Engineer: Which surface of the target, the L-rhamnose operon regulatory protein of Enterobacteriaceae, does this 68-residue minibinder cover?

The target sequence, possibly a single domain, is: MPWRINFLSLRTLHRQLKQQTGLTPQRYLNRLRLMKARHLLRHSEASVTDIAYRCGFSDSNHFSTLFRREFNWSPRDIRQGRDGFLQ

The starting binder is: MSLKERGEKLLKKIEAGDASEETLQEILNLVREFDEEAEKGNISYDYALDIIIKLFEKYIEIRKKQAQ

Predicted starting complex, target first:
């Protein structure tokens, strides 16, 4: 049955995202922002702090913690190419 | 239709109040397609992520409003 008239709930969104991605909605959004930040680190000379703010993070230290957790490399490591991306 | 055009069309749909489960699936499908095209080098990764982030932010916003 199509459910075009939705009983929308945050619980349903949370469940579907968790089921398909393993992440809560906020964590999924942060993952997308971290992917953007990694790209900017690889392809621009903007500072780590500037990139964090441009990607929607309000605290560059928290950004760096989340970034390392997601990618196993720090923002500086990525900037320096230590993950082997451009090498 | 390009992935950019699909993303912009979907954003307008969400802004009009469509925060359905079907629309969520469309967003997630776009994410997968952008990821695939970016790995092939066929699309600007930075540009694609801007659209995807906007889509997801607006979807969450509308979903919260309708849940109240």
């Amino acid at each position: 049955m199509p459910w075009r008239i939705n009983f929308l709930s945050l619980r349903t969104l949370h469940r579907q995202l968790k089921q398909q991605t393993g992440l809560t909605p906020q964590r999924y959004l942060n993952r997308l922002r971290l992917m953007k930040a990694r790209h900017l680190l690889r392809h621009s000379e903007a500072s780590v702090t500037d990139i964090a703010y441009r990607c929607g993070f309000s605290d560059s230290n928290h950004f760096s913690t989340l970034f390392r957790r997601e990618f196993n490399w720090s923002p500086r490591d990525i900037r320096q190419g230590r993950d082997g991306f451009l090498q | 239709m390009s992935l950019k055009e699909r993303g912009e069309k979907l954003l307008k749909k969400i802004e009009a109040g469509d925060a359905s489960e079907e629309t969520l699936q469309e967003i997630l499908n776009l994410v997968r397609e952008f990821d695939e095209e970016a790995e092939k080098g066929n699309i600007s990764y930075d540009y694609a992520l801007d659209i995807i982030i906007k889509l997801f932010e607006k979807y969450i916003e509308i979903r919260k409003k309708q849940a109240q």

Analyst: It covers a largely helical, hydrophobic face. The binder's third helix lies across target Pro25, Leu29, Leu32 and Met35 and forms salt bridges with target Arg33 and Lys36, while its second helix meets target Leu13, Leu17 and Gln20. However plausible, all structures and binding effects here are computed, not measured.

Engineer: What does V31L do in the second helix?

Analyst: It is predicted to be helpful, and becomes the current lead. Valine only grazes target Tyr28 and Leu32. With leucine the binder shifts, and the longer side chain rests against target Leu10 and His14. Binder Asp35 also gains hydrogen bonds to the target backbone at Leu10 and Arg11, so the benefit may come partly from repositioning.

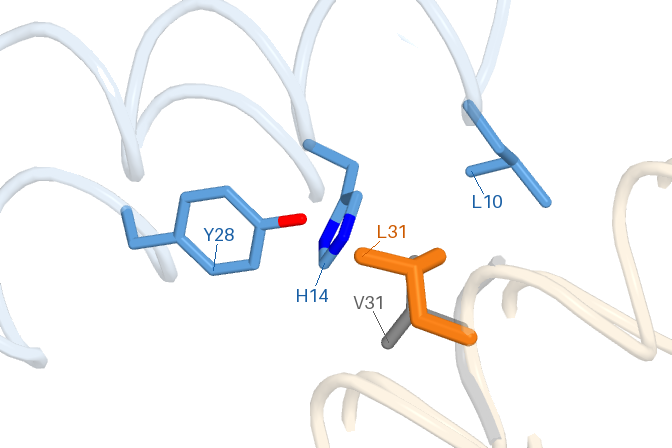
V31L, with the old binder laid onto the new pose, shows the old side chain in gray, the new in orange, and target Leu10, His14 and Tyr28 in blue. The close-ups each come from a single predicted structure, whose polar contacts are dashed; the description keeps to bonds found in a majority of the models.

Engineer: And Q25K, earlier in that helix?

Analyst: That is predicted to be harmless, leaving the lead unchanged. In this pose, neither glutamine nor lysine keeps hold of the target. The hydrogen bond from binder Asp35 to target Leu10 disappears at no apparent cost.

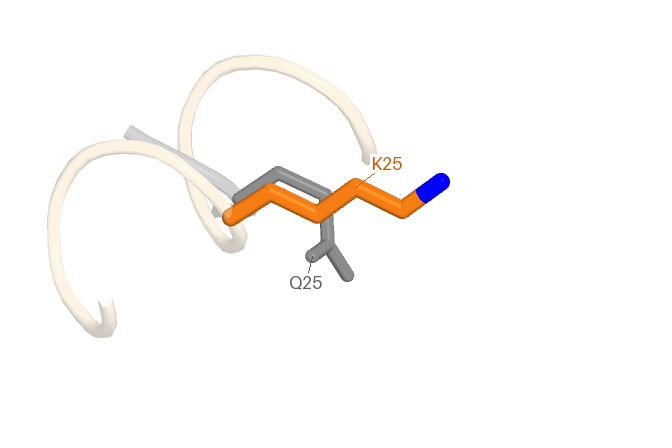
Q25K is shown with no target residue near enough to draw.

Engineer: How about E57N in the third helix?

Analyst: This substitution is predicted to be very harmful. Glutamate lies against target Leu29 and pairs with target Arg33. Asparagine is shorter and uncharged, so losing the salt bridge is a likely cause, though the mutant cannot be placed reliably on the target.

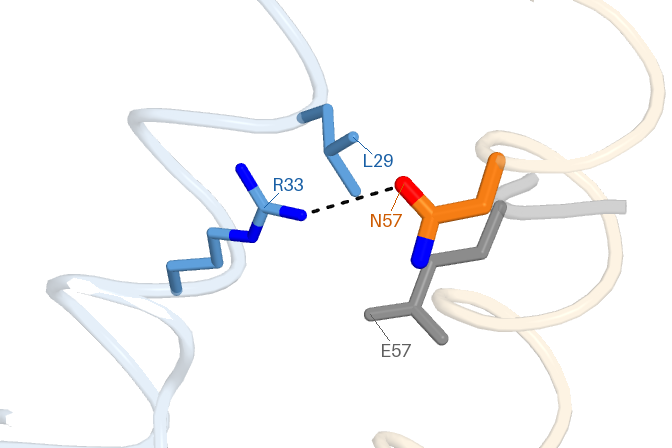
E57N appears beside target Leu29 and Arg33.

Engineer: What happens with E36S in the second helix?

Analyst: It is predicted to be neutral and is not kept. Neither side chain makes a lasting contact. Nearby, binder Glu39 loses its salt bridge to target Arg11, suggesting that this pairing is dispensable.

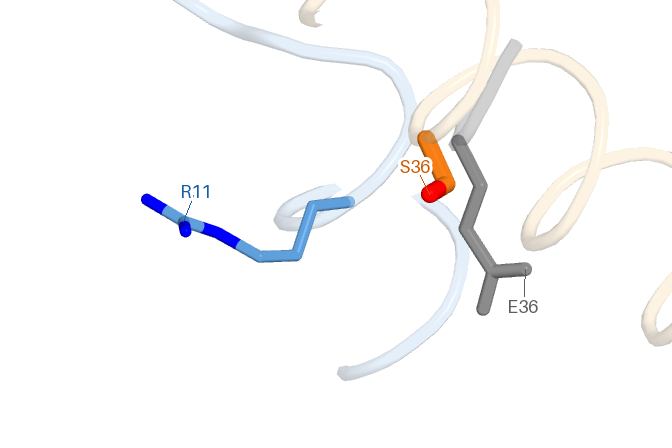
E36S is drawn with target Arg11.

Engineer: And E57N/I60L, both in the third helix?

Analyst: The pair is predicted to be very harmful. The lead's Ile60 fits against target Pro25, Gln26 and Leu29, but the mutant has no dependable pose to compare. E57N alone does similar damage, so the effect of leucine remains unknown.

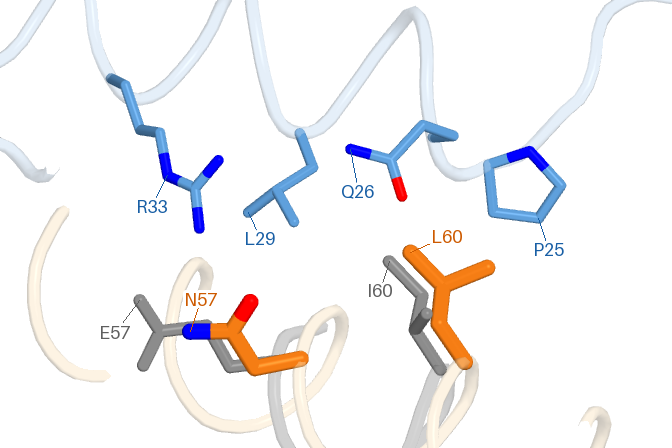
E57N/I60L is shown with target Pro25, Gln26, Leu29 and Arg33.

Engineer: What does L31F do?

Analyst: Phenylalanine here is predicted to be harmful. It retains leucine's contacts with target Leu10 and His14 and adds target Tyr28 and Leu32. However, binder Asp35 loses its hydrogen bonds to the target backbone, and binder Leu49 leaves target Leu10. The bulky ring may unsettle its neighbours.

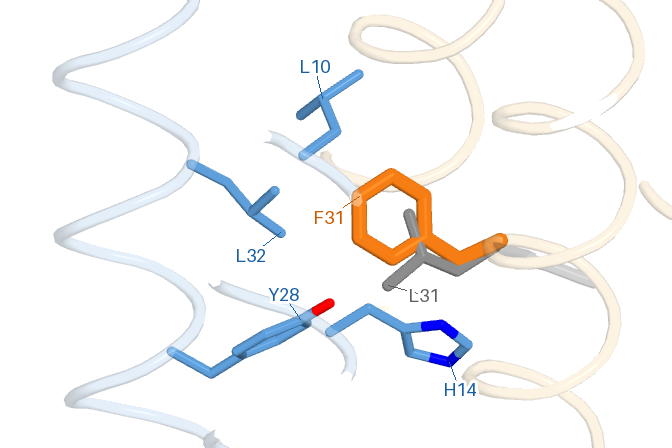
L31F sits among target Leu10, His14, Tyr28 and Leu32.

Engineer: How does E39W/K64H fare, across the second and third helices?

Analyst: It is predicted to be harmless, and the lead stays. Tryptophan gives up glutamate's salt bridge to target Arg11 and finds no stable partner. Binder position 64 stays free of the target as either lysine or histidine.

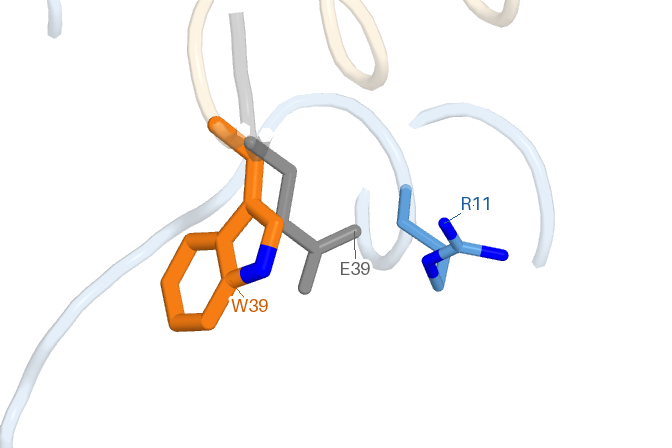
E39W is drawn with target Arg11.

Engineer: And L28K/I53N, in the same two helices?

Analyst: This mutant is predicted to be severely harmful. In the lead, binder Leu28 covers target Leu17 and Tyr28, while binder Ile53 meets target Leu29, Leu32 and Lys36. No reliable pose emerges afterwards. Polar groups probably suit these greasy surfaces poorly, but neither substitution can be singled out.

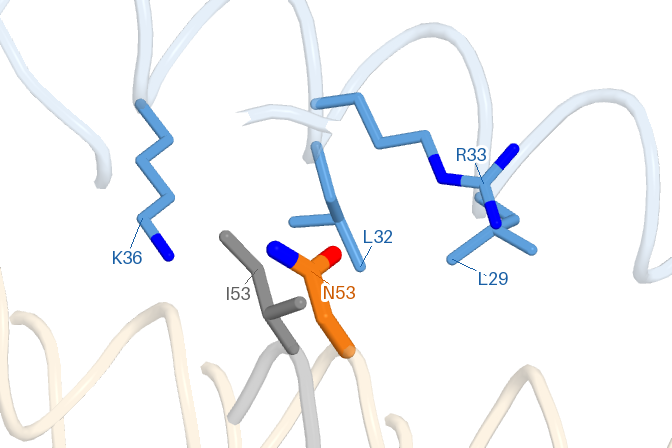
I53N is shown with target Leu29, Leu32, Arg33 and Lys36.

Engineer: What about L49V in the third helix?

Analyst: Valine is predicted to be very harmful. Leucine spans target Leu10, Met35 and Lys36, whereas valine reaches only Leu10. The shorter side chain seems to leave this site underfilled, and a new hydrogen bond from binder Asp46 to target His39 does not compensate.

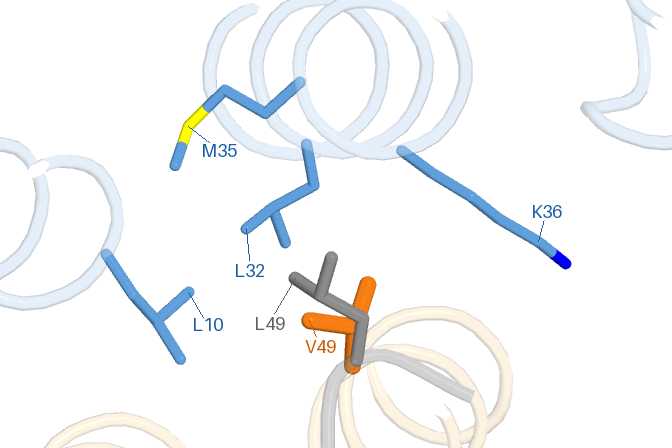
L49V appears with target Leu10, Leu32, Met35 and Lys36.

Engineer: And Y45H, one turn earlier?

Analyst: It is predicted to be harmless and is not carried forward. Tyrosine hydrogen-bonds to the backbone of target Leu8 and leans on target Leu10 and Met35. Histidine keeps none of this, and the contacts do not explain why that is tolerated.

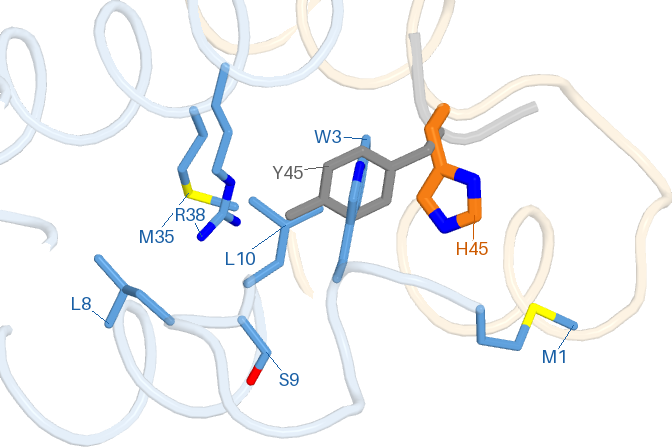
Y45H is shown with target residues including Leu8, Leu10 and Met35.

Engineer: What comes of L24A/D35E in the second helix?

Analyst: Together they are predicted to be harmful. Alanine loses leucine's faint touch on target Pro25. Glutamate keeps aspartate's backbone hydrogen bond to target Arg11, but loses the salt bridge there and the hydrogen bond to target Leu10. The pose shifts, and binder Leu31 leaves target Leu10. Either substitution could contribute.

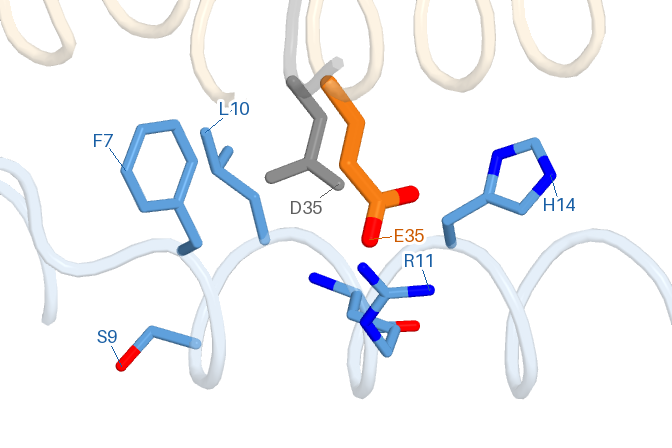
D35E is drawn with target Phe7, Ser9, Leu10, Arg11 and His14.

Engineer: And L31N/D35E?

Analyst: This combination is predicted to be neutral, so the lead stands. Asparagine trades leucine's packing for a hydrogen bond to target Tyr28, and binder Glu35 lets go of the target. The binder moves, gaining hydrogen bonds to target Gln16 and Gln20, which may offset the losses.

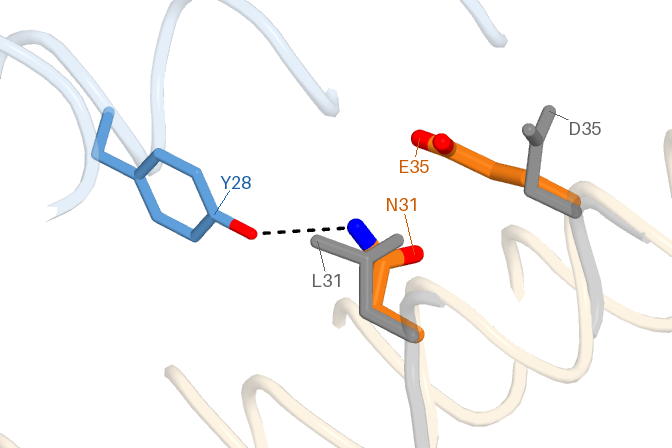
L31N/D35E is shown with target Tyr28, the old binder laid onto the new pose.

Engineer: How about I60M in the third helix?

Analyst: Methionine is predicted to be harmful. It still meets target Pro25 and Gln26 but loses target Leu29. Branched isoleucine probably fits this patch better than a slender, flexible chain.

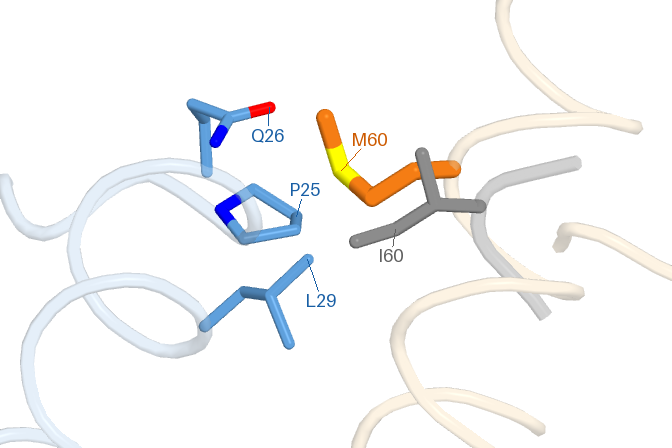
I60M appears beside target Pro25, Gln26 and Leu29.

Engineer: What does L49F/I52L do in that helix?

Analyst: It is predicted to be very helpful, and joins V31L in the current lead. Phenylalanine keeps target Leu10, Met35 and Lys36 and extends to target Leu32 and His39. At binder position 52, isoleucine's packing against target Leu32 gives way to a light brush with target Leu10 and Leu32. Fuller filling by the ring would fit the L49V result, but no mutant separates these two substitutions.

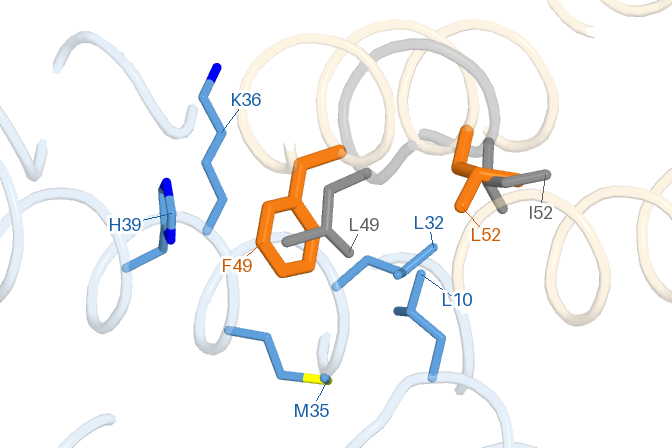
L49F/I52L is shown with target Leu10, Leu32, Met35, Lys36 and His39.

Engineer: And R32K/D35E in the second helix?

Analyst: Against the new lead, it is predicted to be harmful. Lysine rests on target His14 as arginine does. Glutamate touches target Leu10 and Arg11, giving up aspartate's contact with target Ser9 and its hydrogen bond to the Leu10 backbone. Binder Tyr45 also loses target Phe7.

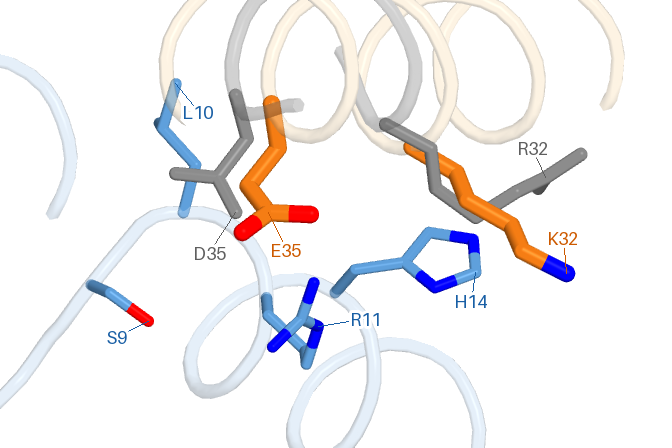
R32K/D35E is drawn with target Ser9, Leu10, Arg11 and His14.

Engineer: What about D35E alone?

Analyst: It too is predicted to be harmful, so it could account for the pair's result. The same changes recur at binder positions 35 and 45, while binder Leu28 loses target His14 and binder Phe49 loses target Leu32. In this pose, the extra methylene seems to disturb the surrounding packing.

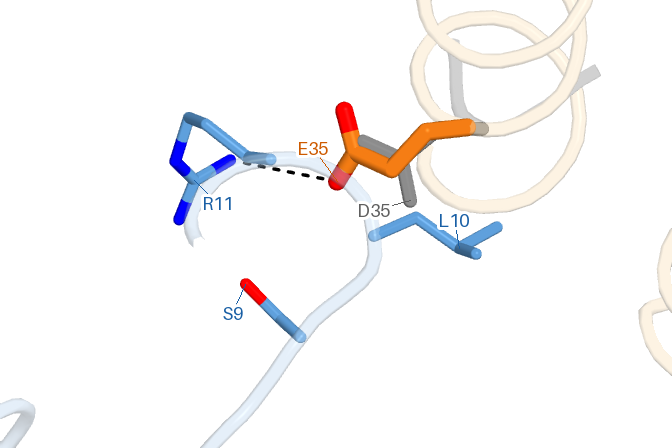
D35E appears with target Ser9, Leu10 and Arg11.

Engineer: Which design comes out best overall?

Analyst: V31L/L49F/I52L, which is predicted to bind far better than the start and has a confidently modelled interface. Its sequence is: MSLKERGEKLLKKIEAGDASEETLQEILNLLREFDEEAEKGNISYDYAFDILIKLFEKYIEIRKKQAQ

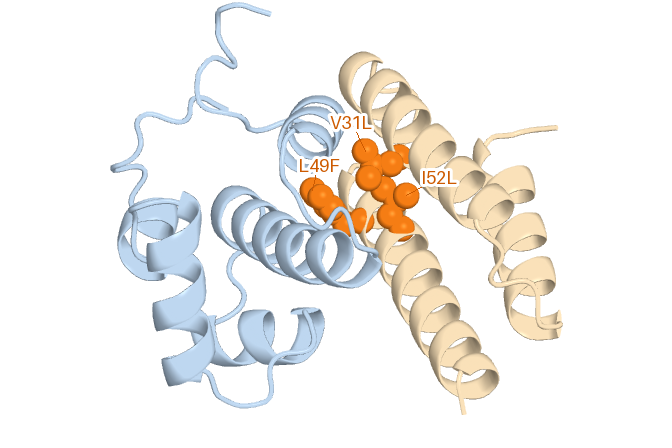
The final complex shows the target in pale blue, the binder in pale orange, and the V31L/L49F/I52L side chains as orange spheres.

Engineer: So what does this target want from a binder?

Analyst: The predictions favor a hydrophobic stripe on the binder's third helix, with Phe49, Ile53, Phe56 and Ile60 covering the target from Pro25 to His39. Binder position 49 does best with a large ring, seen only alongside Leu52, and position 60 with isoleucine. Beside the stripe, binder Glu57 pairs with target Arg33 and binder Asp50 with target Lys36, though the case for Asp50 and Phe56 rests on contacts alone.

On the binder's second helix, they favor leucines at 28 and 31, against target Leu10, His14 and Tyr28, and a short aspartate at 35 by the target backbone. Binder positions 25, 36, 39, 45 and 64 tolerate the substitutions tried. The predictions argue against valine at 49, asparagine at 57, methionine at 60, phenylalanine at 31, and polar residues at 28 and 53 together. Glutamate at 35 breaks even only alongside Asn31, in a different pose.